Mutating a nanobody against a Caballeronia condensation domain-containing protein

The target was a condensation domain-containing protein from unclassified Caballeronia.

Target sequence: MLPLTETQARAVRHAVPASGRRAVFRLPGVPDSERLARALTRVAEQCQALRWRVVDSEDGPRYQVHEYGLNKLEVIDLDVADELGVLSTISMLGDRPLRIDTGAPWAMTLLRGQTASFLVFVCHPGLLDRFSLQPLFRALSQAFSDEPVDARLSLDQQALASADRHSRSR

Starting nanobody sequence: QVQLQESGGGLVQAGGSLRLSCAASGNISSTYTDGWYRQAPGKEREFVAGIEGGDGFYADSVKGRFTISRDNAKNTVYLQMNSLKPEDTAVYYCAAIGSSPRRLYWGQGTQVTVSS

The predicted pose of the binder on its target:
């Protein structure tokens, strides 16, 4: 169990919105959402950072890695796929807070249009850095294509190194 | 097929109050997430307040002044706006994600103008 950084601990104690870390990818076409959900599950099996939960402990909040417990892929259908409607929806998803005291510190949402889709990832500040987002989506693409997923080392090492560095400075 | 209709906008002096309503109709038995956004001329639409599972949450700029609530019997969401400021002037939109199907709906907007 890894200690939280001071920033992460402060956020857990005060239920902070997830406005700080998000990524939006435009997907060609309209992917099979069940296949995408299975791909996300495979990535989470290989990536401890996606299975982190915050738990209370005697010394304050801590990260714990769950063996299971992936949040569902949220799918929201868009009735009109005009550009302003899509941008407003992405803004809403980015402004909707994460409740990390009762749920996972991230969310993945597929906005499913008629001819294109958008994959929106939102995570609590400090969970993943900006480099972790690119490896995450690469791994998801590999899993969706039934290819071997190799994101585990990159994502997990970055997350562990970040937490360890902050822990040592205290 | 859900329609959202905002009402309750208008002109008010700074320091005053308004209550916005968002009535949902059509083929919807419940909503998953309801929210209010606003858009001032020439600016991007921004989040104001939301309610999910009975819990309200707010943008920092309105926290403590605005309160969101829902009346499930009327399929209506309210935004009580107190201590209004000129910078609250905008078109206010409600939005909802329906439960079945899981689809996003937007209202047409209602104007709120706060004079100094």
């Amino acid at each position: 169990m890894l200690p939280l950084t001071e920033t992460q601990a402060r956020a857990v104690r005060h239920a902070v919105p997830a406005s700080g870390r998000r990524a939006v990818f435009r997907l060609p076409g309209v992917p099979d959402s069940e296949r995408l959900a299975r791909a996300l599950t495979r990535v989470a099996e290989q990536c401890q950072a996606l299975r982190w939960r915050v738990v209370d402990s005697e010394d304050g909040p801590r990260y714990q890695v769950h063996e299971y417990g992936l949040n569902k892929l949220e799918v929201i259908d868009l009735d009109v796929a005009d550009e302003l409607g899509v941008l407003s929806t992405i803004s809403m998803l980015g402004d909707r807070p994460l409740r990390i005291d009762t749920g996972a510190p991230w969310a993945m949402t597929l906005l499913r249009g008629q001819t294109a889709s958008f994959l929106v990832f939102v995570c609590h500040p400090g969970l993943l850095d900006r480099f972790s987002l690119q490896p995450l989506f690469r791994a998801l693409s590999q899993a969706f294509s039934d290819e071997p997923v190799d994101a585990r080392l990159s994502l997990d090492q970055q997350a562990l190194a970040s937490a360890d560095r902050h822990s040592r400075s205290r | 097929q859900v329609q959202l209709q905002e009402s309750g906008g208008g002109l008010v002096q700074a320091g005053g109050s308004l209550r916005l309503s968002c009535a949902a109709s059509g083929n919807i038995s419940s909503t998953y997430t309801d929210g209010w956004y606003r858009q001032a001329p020439g600016k991007e639409r921004e989040f104001v307040a939301g309610i999910e599972g009975g819990d309200g949450f707010y943008a920092d700029s309105v926290k403590g002044r605005f309160t969101i609530s829902r009346d499930n019997a009327k399929n209506t969401v309210y935004l009580q706006m107190n201590s209004l400021k000129p910078e609250d002037t905008a078109v206010y939109y409600c939005a909802a994600i329906g439960s079945s199907p899981r689809r996003l709906y937007w209202g047409q907007g209602t104007q709120v103008t706060v004079s100094s």

Effects on binding were judged by computer, so every structure and outcome here is a prediction rather than a measurement.

The first step mutated the binder's phenylalanine 57 to valine, which greatly decreased its predicted affinity. In the starting design, this CDR2 ring lay against the target's Arg96 and Pro97. The variant could not be placed reliably on the target, suggesting that valine was too short to cover that surface.

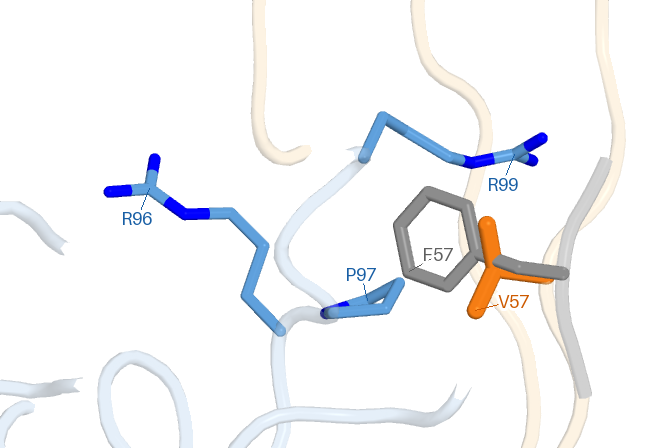
Phenylalanine 57 (gray) to valine (orange), overlaid on the earlier pose, with target Arg96, Pro97 and Arg99 in blue. In every panel, a dashed line is a polar contact in that particular model; the text counts only contacts that most of the models share.

Mutating isoleucine 97 to alanine and arginine 103 to tyrosine was predicted to leave a far weaker binder. These CDR3 residues had rested against the target's Ile76 and Asp77, respectively, and no dependable complex emerged without them. Lost hydrophobic bulk, lost charge or both could have been responsible.

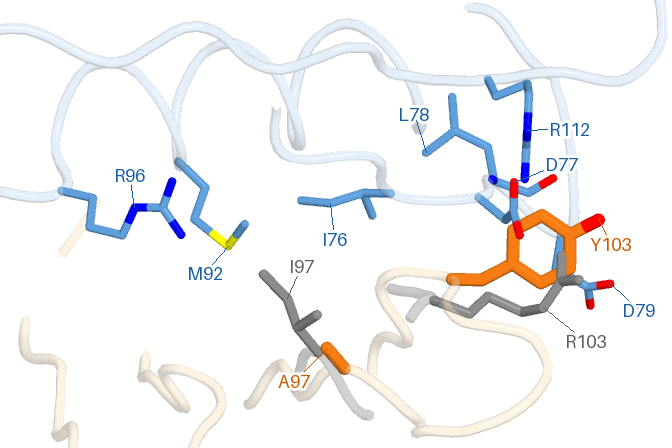
Isoleucine 97 to alanine and arginine 103 to tyrosine, overlaid on the earlier pose, with target Ile76 and Asp77.

The variant combining threonine 33 to tyrosine with arginine 102 to tyrosine looked, in prediction, much worse than the incumbent, the best design so far. Binder Thr33 had only grazed target Arg96, whereas Arg102 had formed a salt bridge with target Glu74, leaned on Ile76 and shared a backbone hydrogen bond with Asp77. Losing Arg102 seemed the likelier cause, but the mutations were not separated and the new geometry was uncertain.

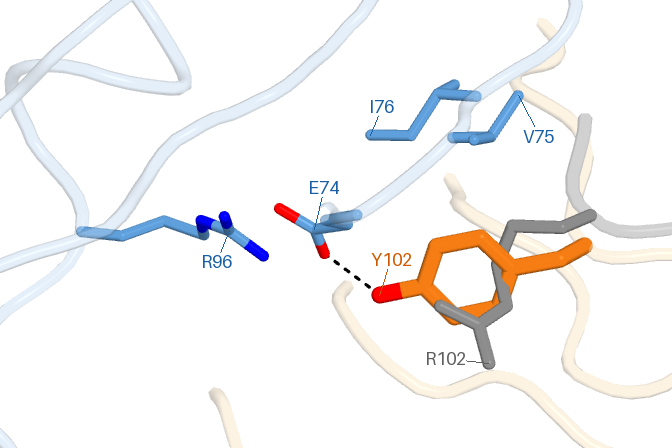
Arginine 102 to tyrosine, with target Glu74, Val75 and Ile76.

Changing arginine 103 to glutamate sharply lowered the computed affinity. The arginine had lain against target Asp77, and the variant had no convincing binding mode. Placing a negative charge beside that aspartate probably turned attraction into repulsion.

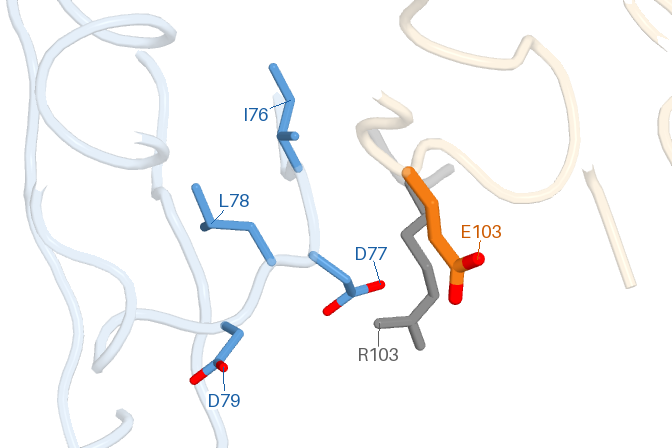
Arginine 103 to glutamate, with target Asp77 and Asp79.

The next step, tyrosine 32 to serine, was expected to leave an about equally good binder. This CDR1 tyrosine had merely brushed target Glu74, and serine made no lasting contact, so the ring apparently contributed little. The starting design remained the incumbent.

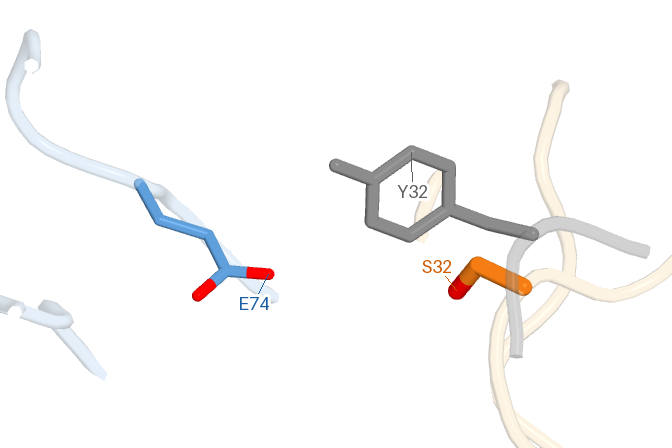
Tyrosine 32 to serine, with target Glu74.

The leucine 104 to asparagine variant was modelled as a far worse binder. Leu104 had sat against target Thr89 while its backbone hydrogen-bonded to that of Asp77. No reliable placement was found with asparagine, which is similar in size but polar, so the site seemed to need a hydrophobic side chain.

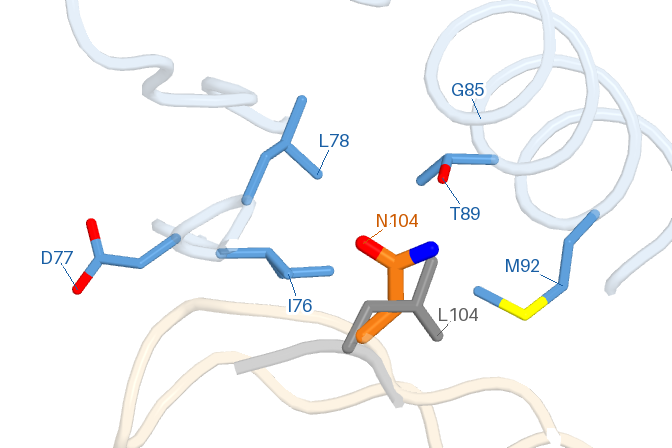
Leucine 104 to asparagine, overlaid on the earlier pose, with target Asp77 and Thr89.

Together, tyrosine 32 to glycine and leucine 104 to isoleucine left predicted affinity essentially unchanged. Glycine gave up the faint contact with target Glu74. Isoleucine preserved the backbone bond to target Asp77 and the packing against Thr89, and also reached Ile76, consistent with one aliphatic residue standing in for another. The pair was not adopted.

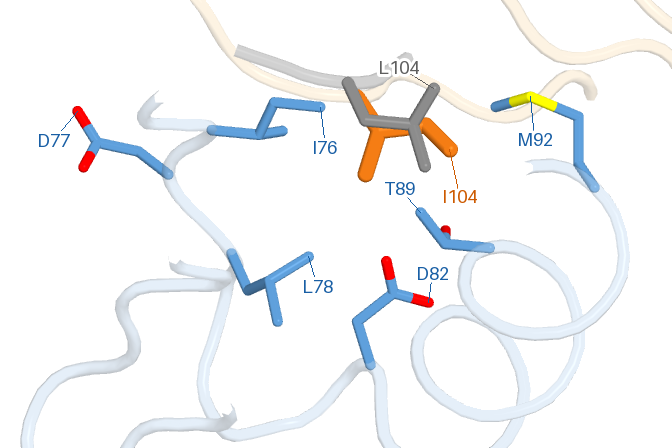
Leucine 104 to isoleucine, with target Ile76, Asp77 and Thr89.

Mutating arginine 103 to asparagine and leucine 104 to phenylalanine was predicted to give a much weaker binder. The original pair had engaged target Asp77 and Thr89, but the new contacts could not be established. Removing the charge or introducing a bulky ring might each have disturbed the fit.

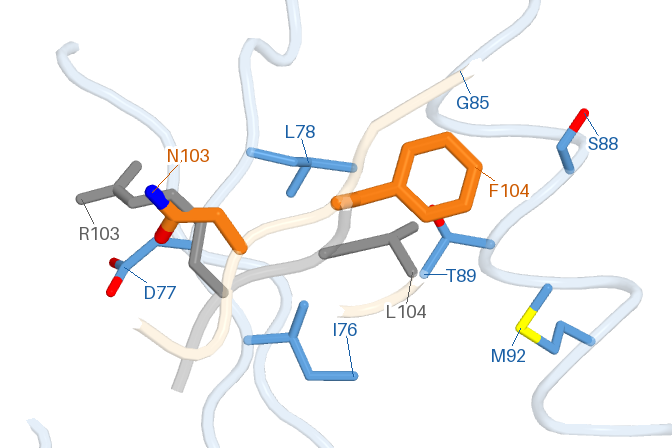
Arginine 103 to asparagine and leucine 104 to phenylalanine, with target Asp77 and Thr89.

The variant carrying aspartate 55 to glutamate and leucine 104 to isoleucine looked like a better binder in prediction, and it became the incumbent. Binder Asp55 had scarcely reached target Arg99, whereas glutamate, one methylene longer, formed a salt bridge with it. Ile104 kept leucine's contacts, adding packing against target Ile76 and Leu78 and a backbone hydrogen bond with Asp79. In the framework, Tyr37 gained a hydrogen bond to target Asp95, and Arg45 met target Leu84. The salt bridge was a plausible explanation, since isoleucine had brought no gain in its earlier pairing, but neither mutation was tested alone.

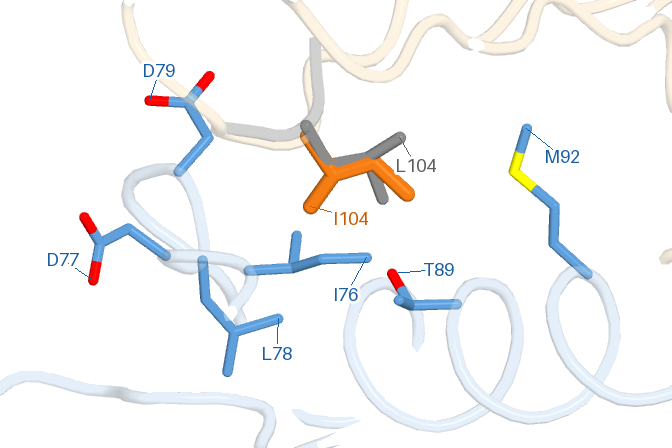
Leucine 104 to isoleucine, with target Ile76, Leu78, Asp79 and Thr89.

On that background, tyrosine 105 to histidine increased the predicted affinity and was carried forward. The tyrosine had rested on target Asp79, yet histidine had no steady partner. Elsewhere, binder Phe47 gained packing against target Ser91 and Met92, binder Tyr37 exchanged its Met92 contacts for Ser88, and binder Thr33 lost touch with Met92. The benefit may have come from this resettling, as the local contacts did not explain it.

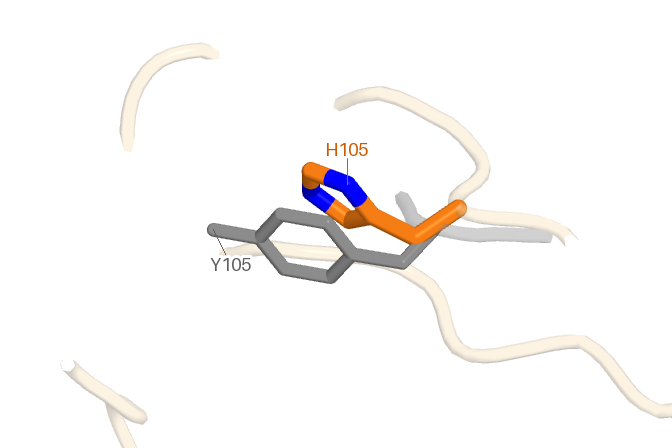
Tyrosine 105 to histidine, with the old binder overlaid on the new pose.

Changing arginine 102 to lysine while returning isoleucine 104 to leucine was expected to leave a far weaker binder. Lys102 retained the backbone bond to target Asp77 but lost the Glu74 salt bridge and the Ile76 packing. Ile104 had touched the target only lightly in the new incumbent, and leucine there bonded to the Asp77 backbone and met Leu78. Although the mutations were not isolated, this pointed to a need for arginine's longer reach and broad guanidinium group at position 102.

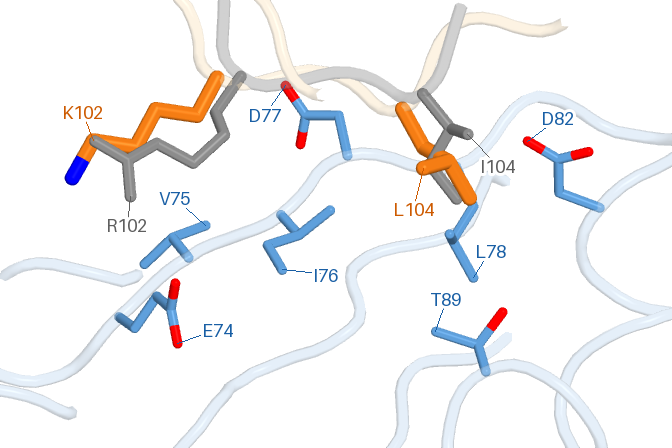
Arginine 102 to lysine and isoleucine 104 to leucine, with target Glu74, Ile76, Asp77 and Leu78.

The arginine 103 to lysine variant was modelled as neither better nor worse than the incumbent, which was retained. Where arginine had packed against target Asp77, lysine only skimmed Ile76 and Asp77. Positive charge therefore seemed to matter more here than close packing.

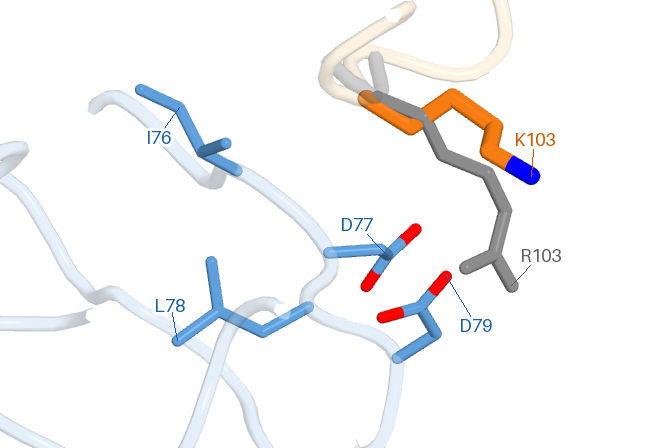
Arginine 103 to lysine, with target Ile76, Asp77 and Asp79.

Mutating glutamate 55 to lysine greatly reduced the computed affinity. The salt bridge to target Arg99 vanished, and lysine, presumably repelled by the like charge, found no stable contact. The framework contacts also shifted: binder Tyr37 gained interactions with target Ser88 and Met92, but Phe47 left target Ser91 and Met92, and Trp106 lost its hydrogen bond to target Asp82.

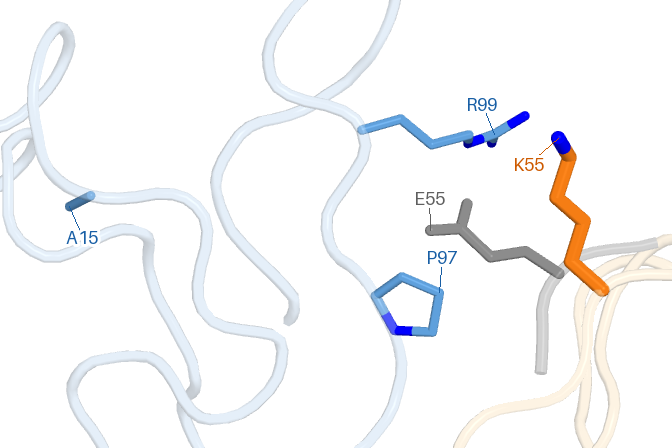
Glutamate 55 to lysine, with target Pro97 and Arg99.

A step combining phenylalanine 57 to leucine with tyrosine 58 to leucine was predicted to leave a much weaker binder. In the incumbent, Phe57 covered target Met92, Asp95, Arg96 and Pro97, while Tyr58 hardly met Asp95. The variant gave no trustworthy complex. As with valine, losing the flat ring at position 57 was the likely cause, though the second mutation may have contributed.

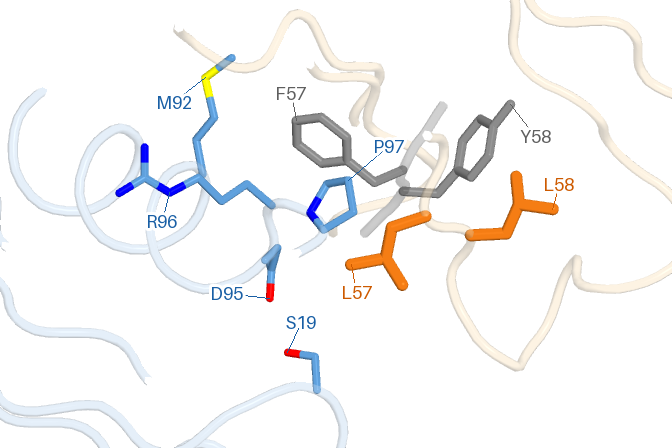
Phenylalanine 57 and tyrosine 58 to leucine, with target Met92, Asp95, Arg96 and Pro97.

The variant with phenylalanine 57 to tryptophan and isoleucine 104 to arginine looked far worse in prediction, and its position on the target was unresolved. Tryptophan may have been too large for phenylalanine's seat against target Met92 and Pro97. Equally, arginine introduced a charge where isoleucine had lightly touched the target's hydrophobic Ile76 and Leu78.

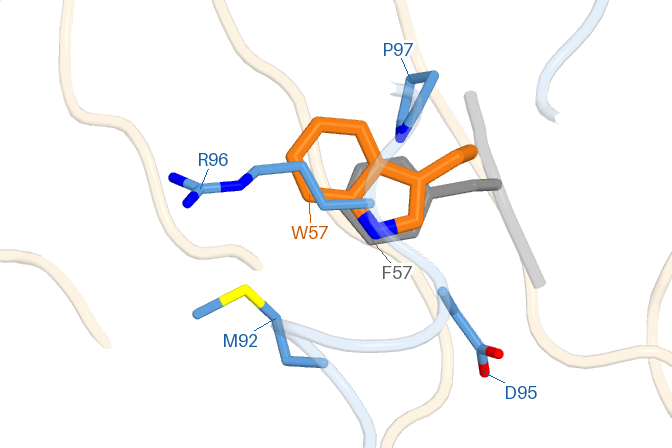
Phenylalanine 57 to tryptophan, with target Met92, Asp95, Arg96 and Pro97.

Changing arginine 103 to serine caused a large fall in predicted affinity. Serine still lay against target Asp77, although, among other shifts, binder Phe47 lost target Ser91 and binder Trp106 lost its bond to Asp82. Since lysine had been tolerated with less contact, the missing positive charge was the simplest explanation.

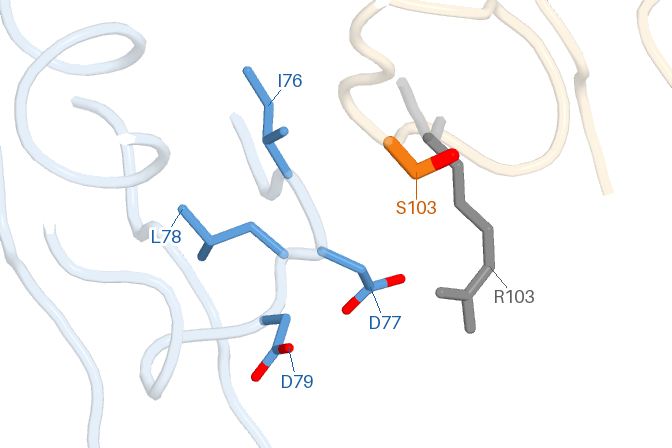
Arginine 103 to serine, with target Asp77 and Asp79.

The best design overall carried aspartate 55 to glutamate, leucine 104 to isoleucine and tyrosine 105 to histidine. It was predicted to bind far better than the starting nanobody, with moderate confidence in the modelled interface.

Final sequence: QVQLQESGGGLVQAGGSLRLSCAASGNISSTYTDGWYRQAPGKEREFVAGIEGGEGFYADSVKGRFTISRDNAKNTVYLQMNSLKPEDTAVYYCAAIGSSPRRIHWGQGTQVTVSS

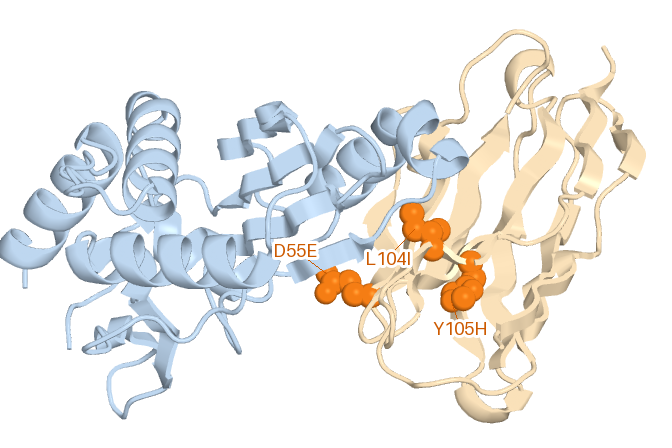
The final complex, with the target pale blue, the binder pale orange and the mutated side chains as orange spheres.

For this target, the predictions favored a binder that matched two oppositely charged regions. Along the acidic strand, binder Arg102 paired with target Glu74, lay on Ile76 and bonded to the Asp77 backbone, while position 103 needed arginine or lysine. At the basic loop, binder Glu52 and Glu55 paired with target Arg96 and Arg99. Aromatic residues completed the interface: Phe57 covered the target's Met92 and Asp95 to Pro97, framework Tyr37 and Phe47 lay along its helix, and Trp106 hydrogen-bonded to its Asp82.

The predictions also favored isoleucine or leucine at binder position 104 and histidine over tyrosine at 105, while the ring at 32 was dispensable. They argued against a positive charge at 55, a smaller side chain at 57, a neutral or acidic residue at 103 and a polar one at 104, and, on the evidence of paired mutations only, against replacing Arg102 even with lysine.